# Minibinder design against a gamma-butyrobetaine hydroxylase-like domain

A tyrosine on one of the target's strands, right beside an arginine, stood out in this site: two helices of the starting binder met at its side chain. The target was a gamma-butyrobetaine hydroxylase-like N-terminal domain-containing protein from Planctomycetota, and the binder was an 81-residue minibinder. All structures and binding outcomes were computed, and none was measured.

Target sequence: MNTNTPKVITKSDPARISIAWADGQSSSYSAAELRRICPCAHCVDELTGRKLLDPKTVPQDLLHRQVRLVGRYALRIEFSDGHQTGLYQFDFLRSHAPVDSAPTSGGTSQDQ

Starting binder: GPPDRYHPSSFFPGNGLDAILASGASRRQIRSLMRAVARDSEEEREAMLRAFEEHERDPRNRRRVELLRREFDRALAELAQ

The two are predicted to dock like this:
Amino acid sequence: MNTNTPKVITKSDPARISIAWADGQSSSYSAAELRRICPCAHCVDELTGRKLLDPKTVPQDLLHRQVRLVGRYALRIEFSDGHQTGLYQFDFLRSHAPVDSAPTSGGTSQDQ
Amino acid sequence: GPPDRYHPSSFFPGNGLDAILASGASRRQIRSLMRAVARDSEEEREAMLRAFEEHERDPRNRRRVELLRREFDRALAELAQ
Repeated sequence: MNTNTPKVITKSDPARISIAWADGQSSSYSAAELRRICPCAHCVDELTGRKLLDPKTVPQDLLHRQVRLVGRYALRIEFSDGHQTGLYQFDFLRSHAPVDSAPTSGGTSQDQ
Repeated sequence: GPPDRYHPSSFFPGNGLDAILASGASRRQIRSLMRAVARDSEEEREAMLRAFEEHERDPRNRRRVELLRREFDRALAELAQ
């Protein structure tokens, strides 16, 4: 099927969602990051694709309140701020996975 | 508490239309979702068609179901080309 198929989704920590993908890769998201990238029509202008949500208004300590499967295509997520219109396709989640910290190693390695 | 997890058995054949209707999915998201369903298995496509029939009986859903069905039919037509 789709290579961005989730194998296991872990949501036991209310501040995080983790996905192990069928291709062996893994992604981890904070609830706050998911809220900041919410693709719903309240957060993203349907016509232009521009972000309507100011991401600075999303508290760092936001929690997910409910996480539900949408068939095998997406998650629907309700957050502790009351936002519940977010629907996150797995392709979207995979492409927006936060990279692990990868600071420029030039500065760090030279300090040693 | 115990972990709350979804496993491969949680991804049974289904359509998720009720969750889509309850969401604030944009037109772009609807188009993308219907394309994904149309390009899935025959079982998933048939499950979506049954879900359309079920949910369009509710007048509150009729307009949104019509949009979803239109995008689904468009995706099927693309596949046939």

Each variant was made from the running best, initially the starting binder, and only swaps that improved on it were carried forward.

## 1. D40W

D40W likely made the binder far looser than the running best. In helix 2, the aspartate had formed a salt bridge with target R72 and a hydrogen bond with target Y73. Tryptophan kept only the packing against Y73, and binder E44 also lost its hydrogen bond there. Bulk apparently could not replace this polar network.

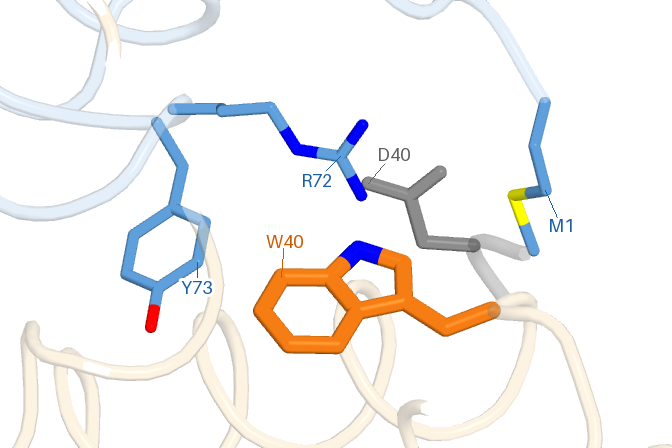
D40W near target R72 and Y73, with the old side chain gray, the new one orange and target residues blue. Here and below, any dashes link polar atoms that lie close in one sampled model; only those that persist from model to model count as bonds in the text.

## 2. R28Q+A36I

Under R28Q+A36I, predicted binding was essentially unaffected. In helix 2, position 28 gave up a marginal contact with target E46, while isoleucine at 36 rested against target Y73 as alanine had.

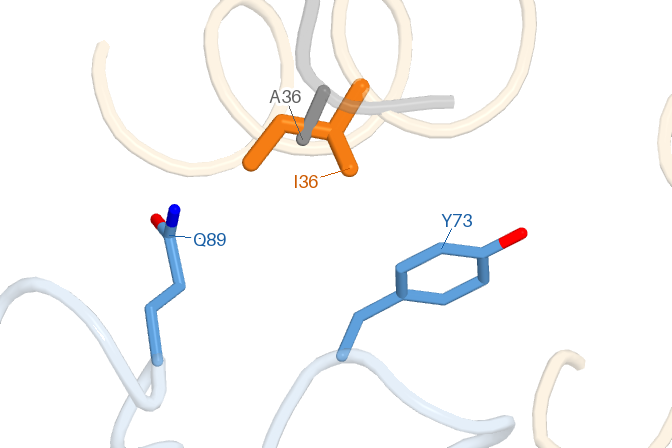
A36I with target Y73 and Q89.

## 3. F11M

The F11M variant was predicted to associate more readily and became the running best. This loop phenylalanine had touched target P6, I9, L69 and R72, whereas methionine kept only L69. The contacts did not explain the gain, though a flexible side chain may have fitted more comfortably.

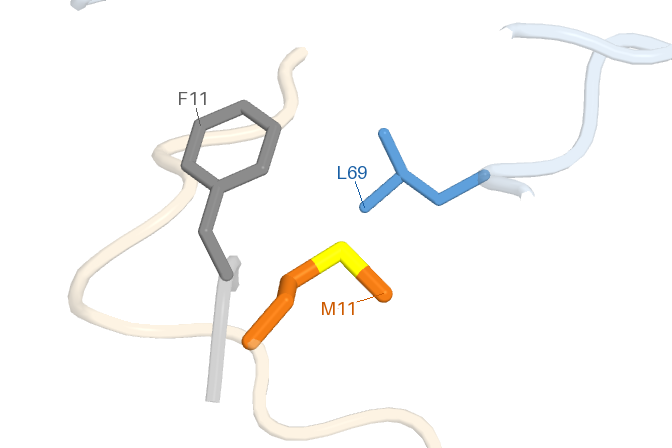
F11M with target L69, the old binder overlaid on the new pose.

## 4. G14V

G14V was predicted to make the binder less potent at binding. The loop glycine had grazed target G71. Valine found no steady partner, and binder S26 lost its packing with target A41. The loop may have needed glycine's backbone freedom.

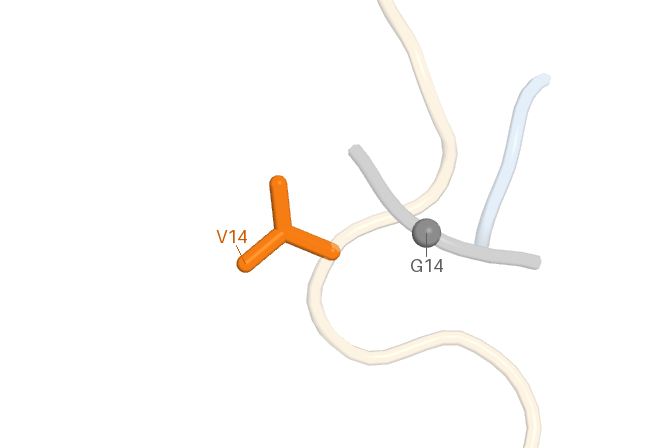
G14V, with no target residue near enough to draw.

## 5. G16L+A19I

G16L+A19I sharply lowered predicted affinity. Loop position 16 and helix 1 position 19 had only skimmed the target. Both now pressed on target V70, with leucine also reaching Y73 and isoleucine R76, but binder I20 lost target L87. The added bulk may have displaced the helix, although neither swap could be blamed alone.

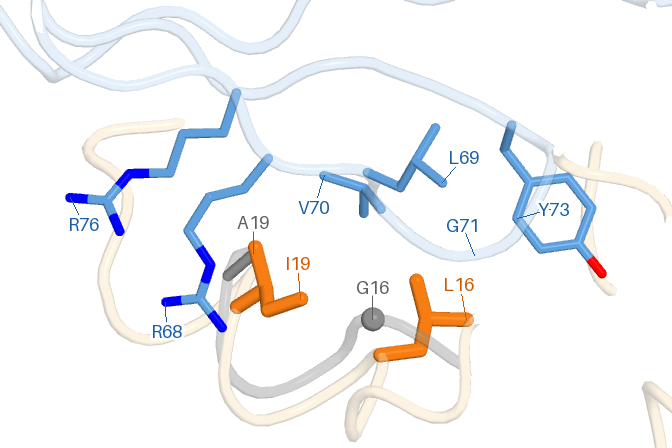
G16L+A19I with target R68, V70, Y73 and R76.

## 6. S32Q

With S32Q, modelled binding was looser than for the running best. The helix 2 serine had hydrogen-bonded to target Q89, which glutamine merely brushed. Glutamine is also polar, but was probably too long to make the same bond.

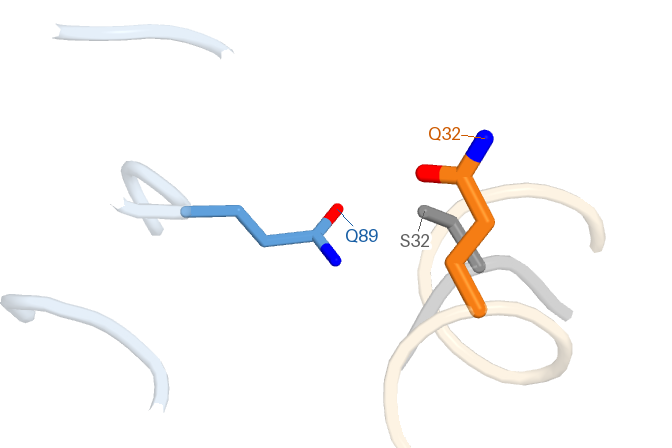
S32Q beside target Q89.

## 7. S23A

Under S23A, the predicted interaction was strongly disfavoured. The loop serine had sat against target L87, and alanine added target R76 and T85. However, binder G24 next door lost its backbone hydrogen bonds to target A41 and T85, suggesting that serine helped hold the loop in shape.

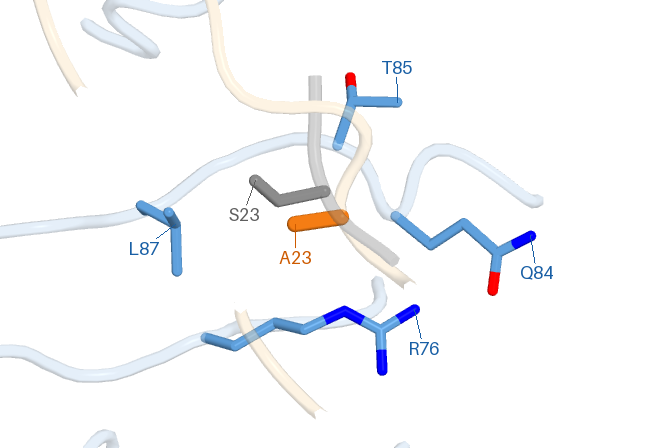
S23A with target R76, Q84, T85 and L87.

## 8. P3E

The P3E variant was expected to associate about as readily as the running best. Near the binder's N-terminus, a backbone hydrogen bond to target K11 faded to a light touch, and glutamate formed no salt bridge. New packing between binder P13 and target L69 may have compensated.

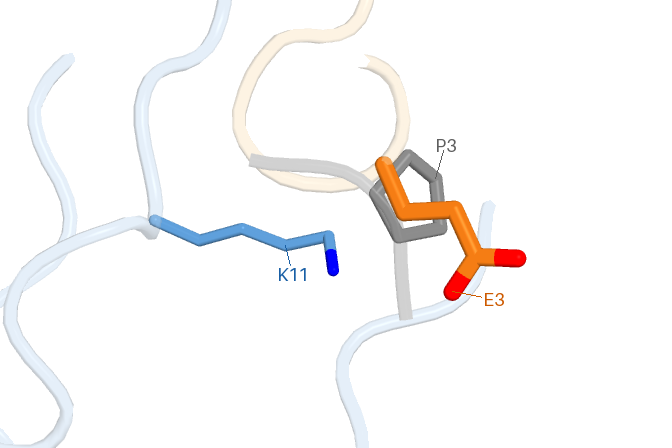
P3E beside target K11.

## 9. S23T

S23T made the binder far less potent at binding in the prediction. Packing at this position moved from target L87 to R76, and binder G24 lost its backbone bond to target T85. Keeping a hydroxyl was not enough, perhaps because threonine's branching distorted the loop.

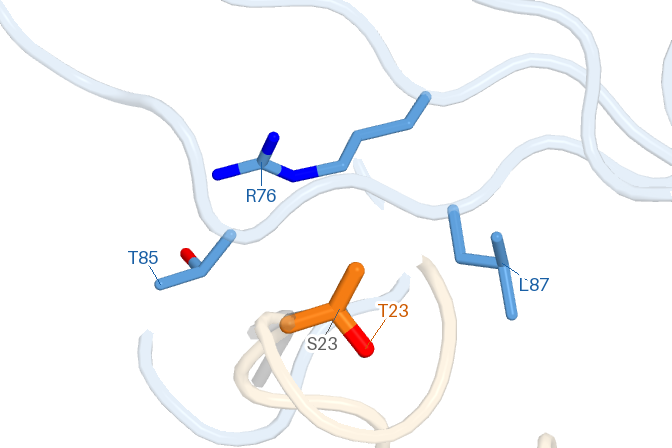
S23T with target R76, T85 and L87.

## 10. S23K

S23K lowered computed affinity. Lysine left target L87 and only grazed T85, while the backbone bond from binder G24 to target T85 broke again. A long, charged side chain seemed a poor fit for this loop.

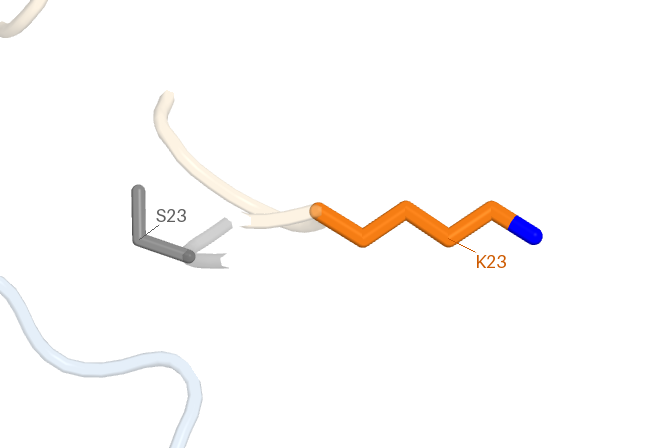
S23K, with the old binder overlaid on the new pose and no target residue near enough to draw.

## 11. F12Y+N15P

F12Y+N15P gave tighter predicted binding, and both swaps joined F11M in the running best. Loop position 12 had no steady target contact before or after, and position 15 stayed at the fringe of target G71 and Y73. Between them, binder P13 gained packing against target L69. The pair may have settled the loop, but their contributions were not separated.

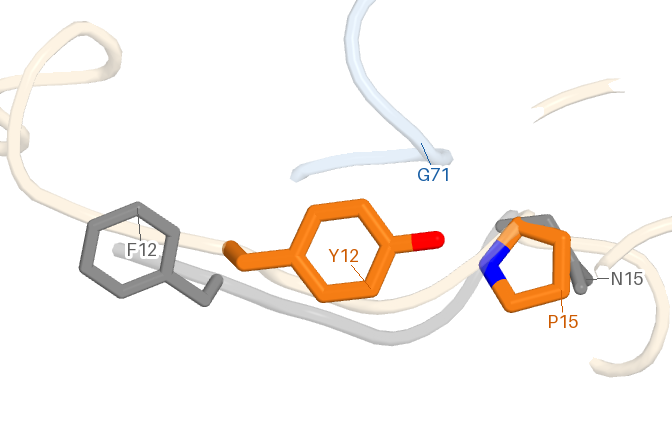
F12Y+N15P with target G71.

## 12. S23K+S41P

Under S23K+S41P, modelled binding was heavily disfavoured. Position 23 again lost target L87, and binder G24 its bond to target T85. Loop position 41 lost a faint contact with target R72, and binder E44 its hydrogen bond to target Y73. Lysine alone had hurt an earlier design, but proline's share was uncertain.

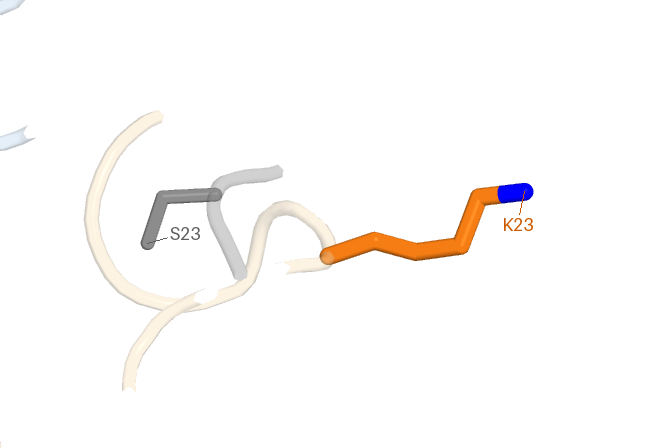
S23K in this variant, with the old binder overlaid on the new pose and no target residue near enough to draw.

## 13. P2A

The P2A variant was predicted to associate about as readily as the running best. Proline had only skimmed target K11 and alanine made no lasting contact, so this tip of the binder probably contributed little.

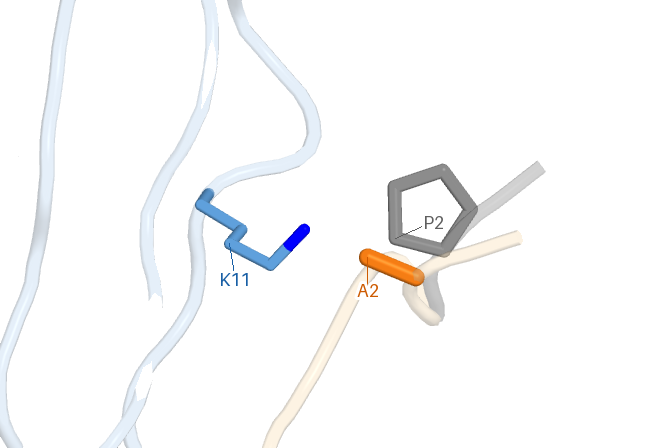
P2A near target K11.

## 14. A19E

A19E was predicted to make the binder more potent at binding and was carried forward. In helix 1, alanine had lain against target V70. Glutamate kept that contact, packed against target R68 and formed a salt bridge with target R76. Its negative charge plausibly suited this arginine-rich patch of strands.

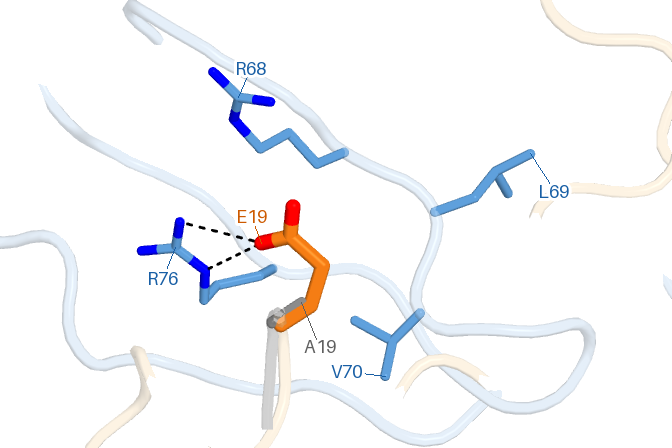
A19E with target R68, L69, V70 and R76.

## 15. P8F

P8F left computed affinity about unchanged. The loop proline had touched target P6. Phenylalanine added target K7, I9, L69, R72 and F90, plus a backbone hydrogen bond with K7. The contacts did not explain why this broader footprint brought no benefit.

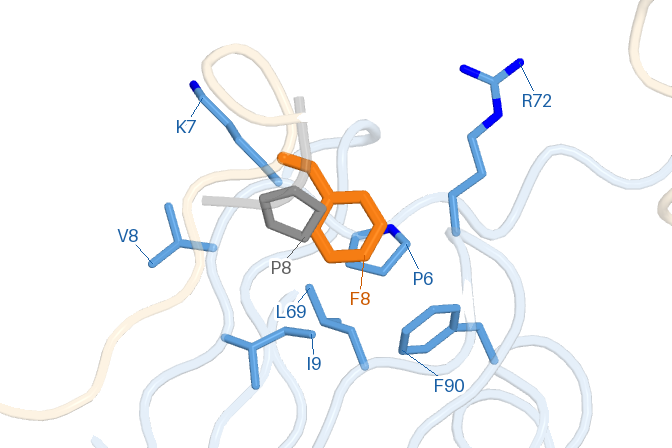
P8F with target P6, K7, I9, L69, R72 and F90.

## 16. P8V

With P8V, predicted binding was on par with the running best. Valine kept target P6, added K7 and I9, and also made the backbone bond to K7. Replacing proline frees a backbone NH, but in both swaps the lost rigidity may have offset that gain.

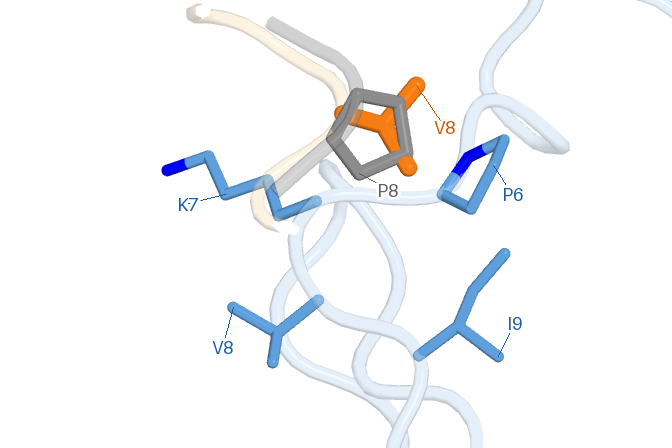
P8V with target P6, K7, V8 and I9.

## 17. Q29R

Under Q29R, the predicted interaction was disfavoured. In helix 2, arginine still lay against target P39 but traded glutamine's hydrogen bond to the backbone of target L87 for one to target Q89. Binder L33 also lost its packing with L87. The shorter amide probably fitted this spot better.

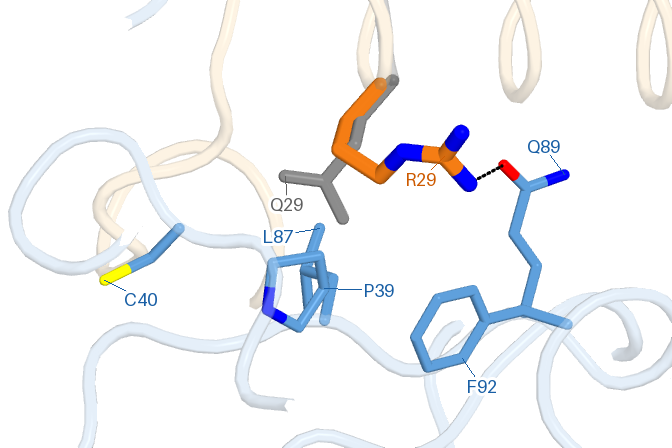
Q29R with target P39, C40, L87, Q89 and F92.

## The overall best design

The best design came from variant 14 and carried F11M+F12Y+N15P+A19E. Its predicted binding was far better than that of the starting binder, and its interface was modelled with confidence.

Final binder: GPPDRYHPSSMYPGPGLDEILASGASRRQIRSLMRAVARDSEEEREAMLRAFEEHERDPRNRRRVELLRREFDRALAELAQ

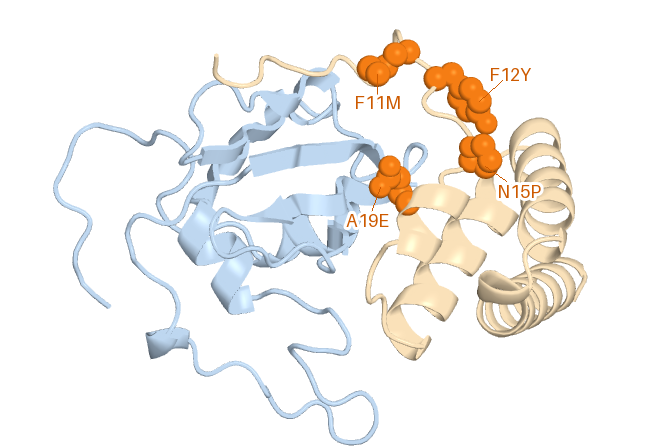
The final complex, with the target pale blue, the binder pale orange and side chains that differ from the start as orange spheres.

## What this target wants from a binder

The predictions favoured acidic side chains facing the target's arginines: binder E19 at target R68 and R76, and binder D40 and E44 at target R72 and Y73. Hydrophobic packing surrounded these, with binder M11 and P13 on target L69, I20 on target V70, L33 on target L87, and A36 and V37 on target Y73. Methionine was preferred to phenylalanine at binder position 11, and binder Y12 and P15 helped as a pair.

Backbone hydrogen bonds tied binder D4 to target K11 and S12, binder Y6 to target I9, and binder G24 to target A41 and T85. The predictions favoured serine at binder position 23, where alanine, threonine and lysine each cost the bond to T85. They also favoured keeping binder Q29 and S32, whose hydrogen bonds longer side chains did not reproduce.

Other binder swaps to avoid, on these predictions, were tryptophan at 40, valine at 14, and bulky hydrophobic residues at 16 and 19 together. Positions 2, 3 and 8, and 28 and 36 as a pair, tolerated the swaps tried without benefit. Added contact alone was a poor guide to predicted affinity.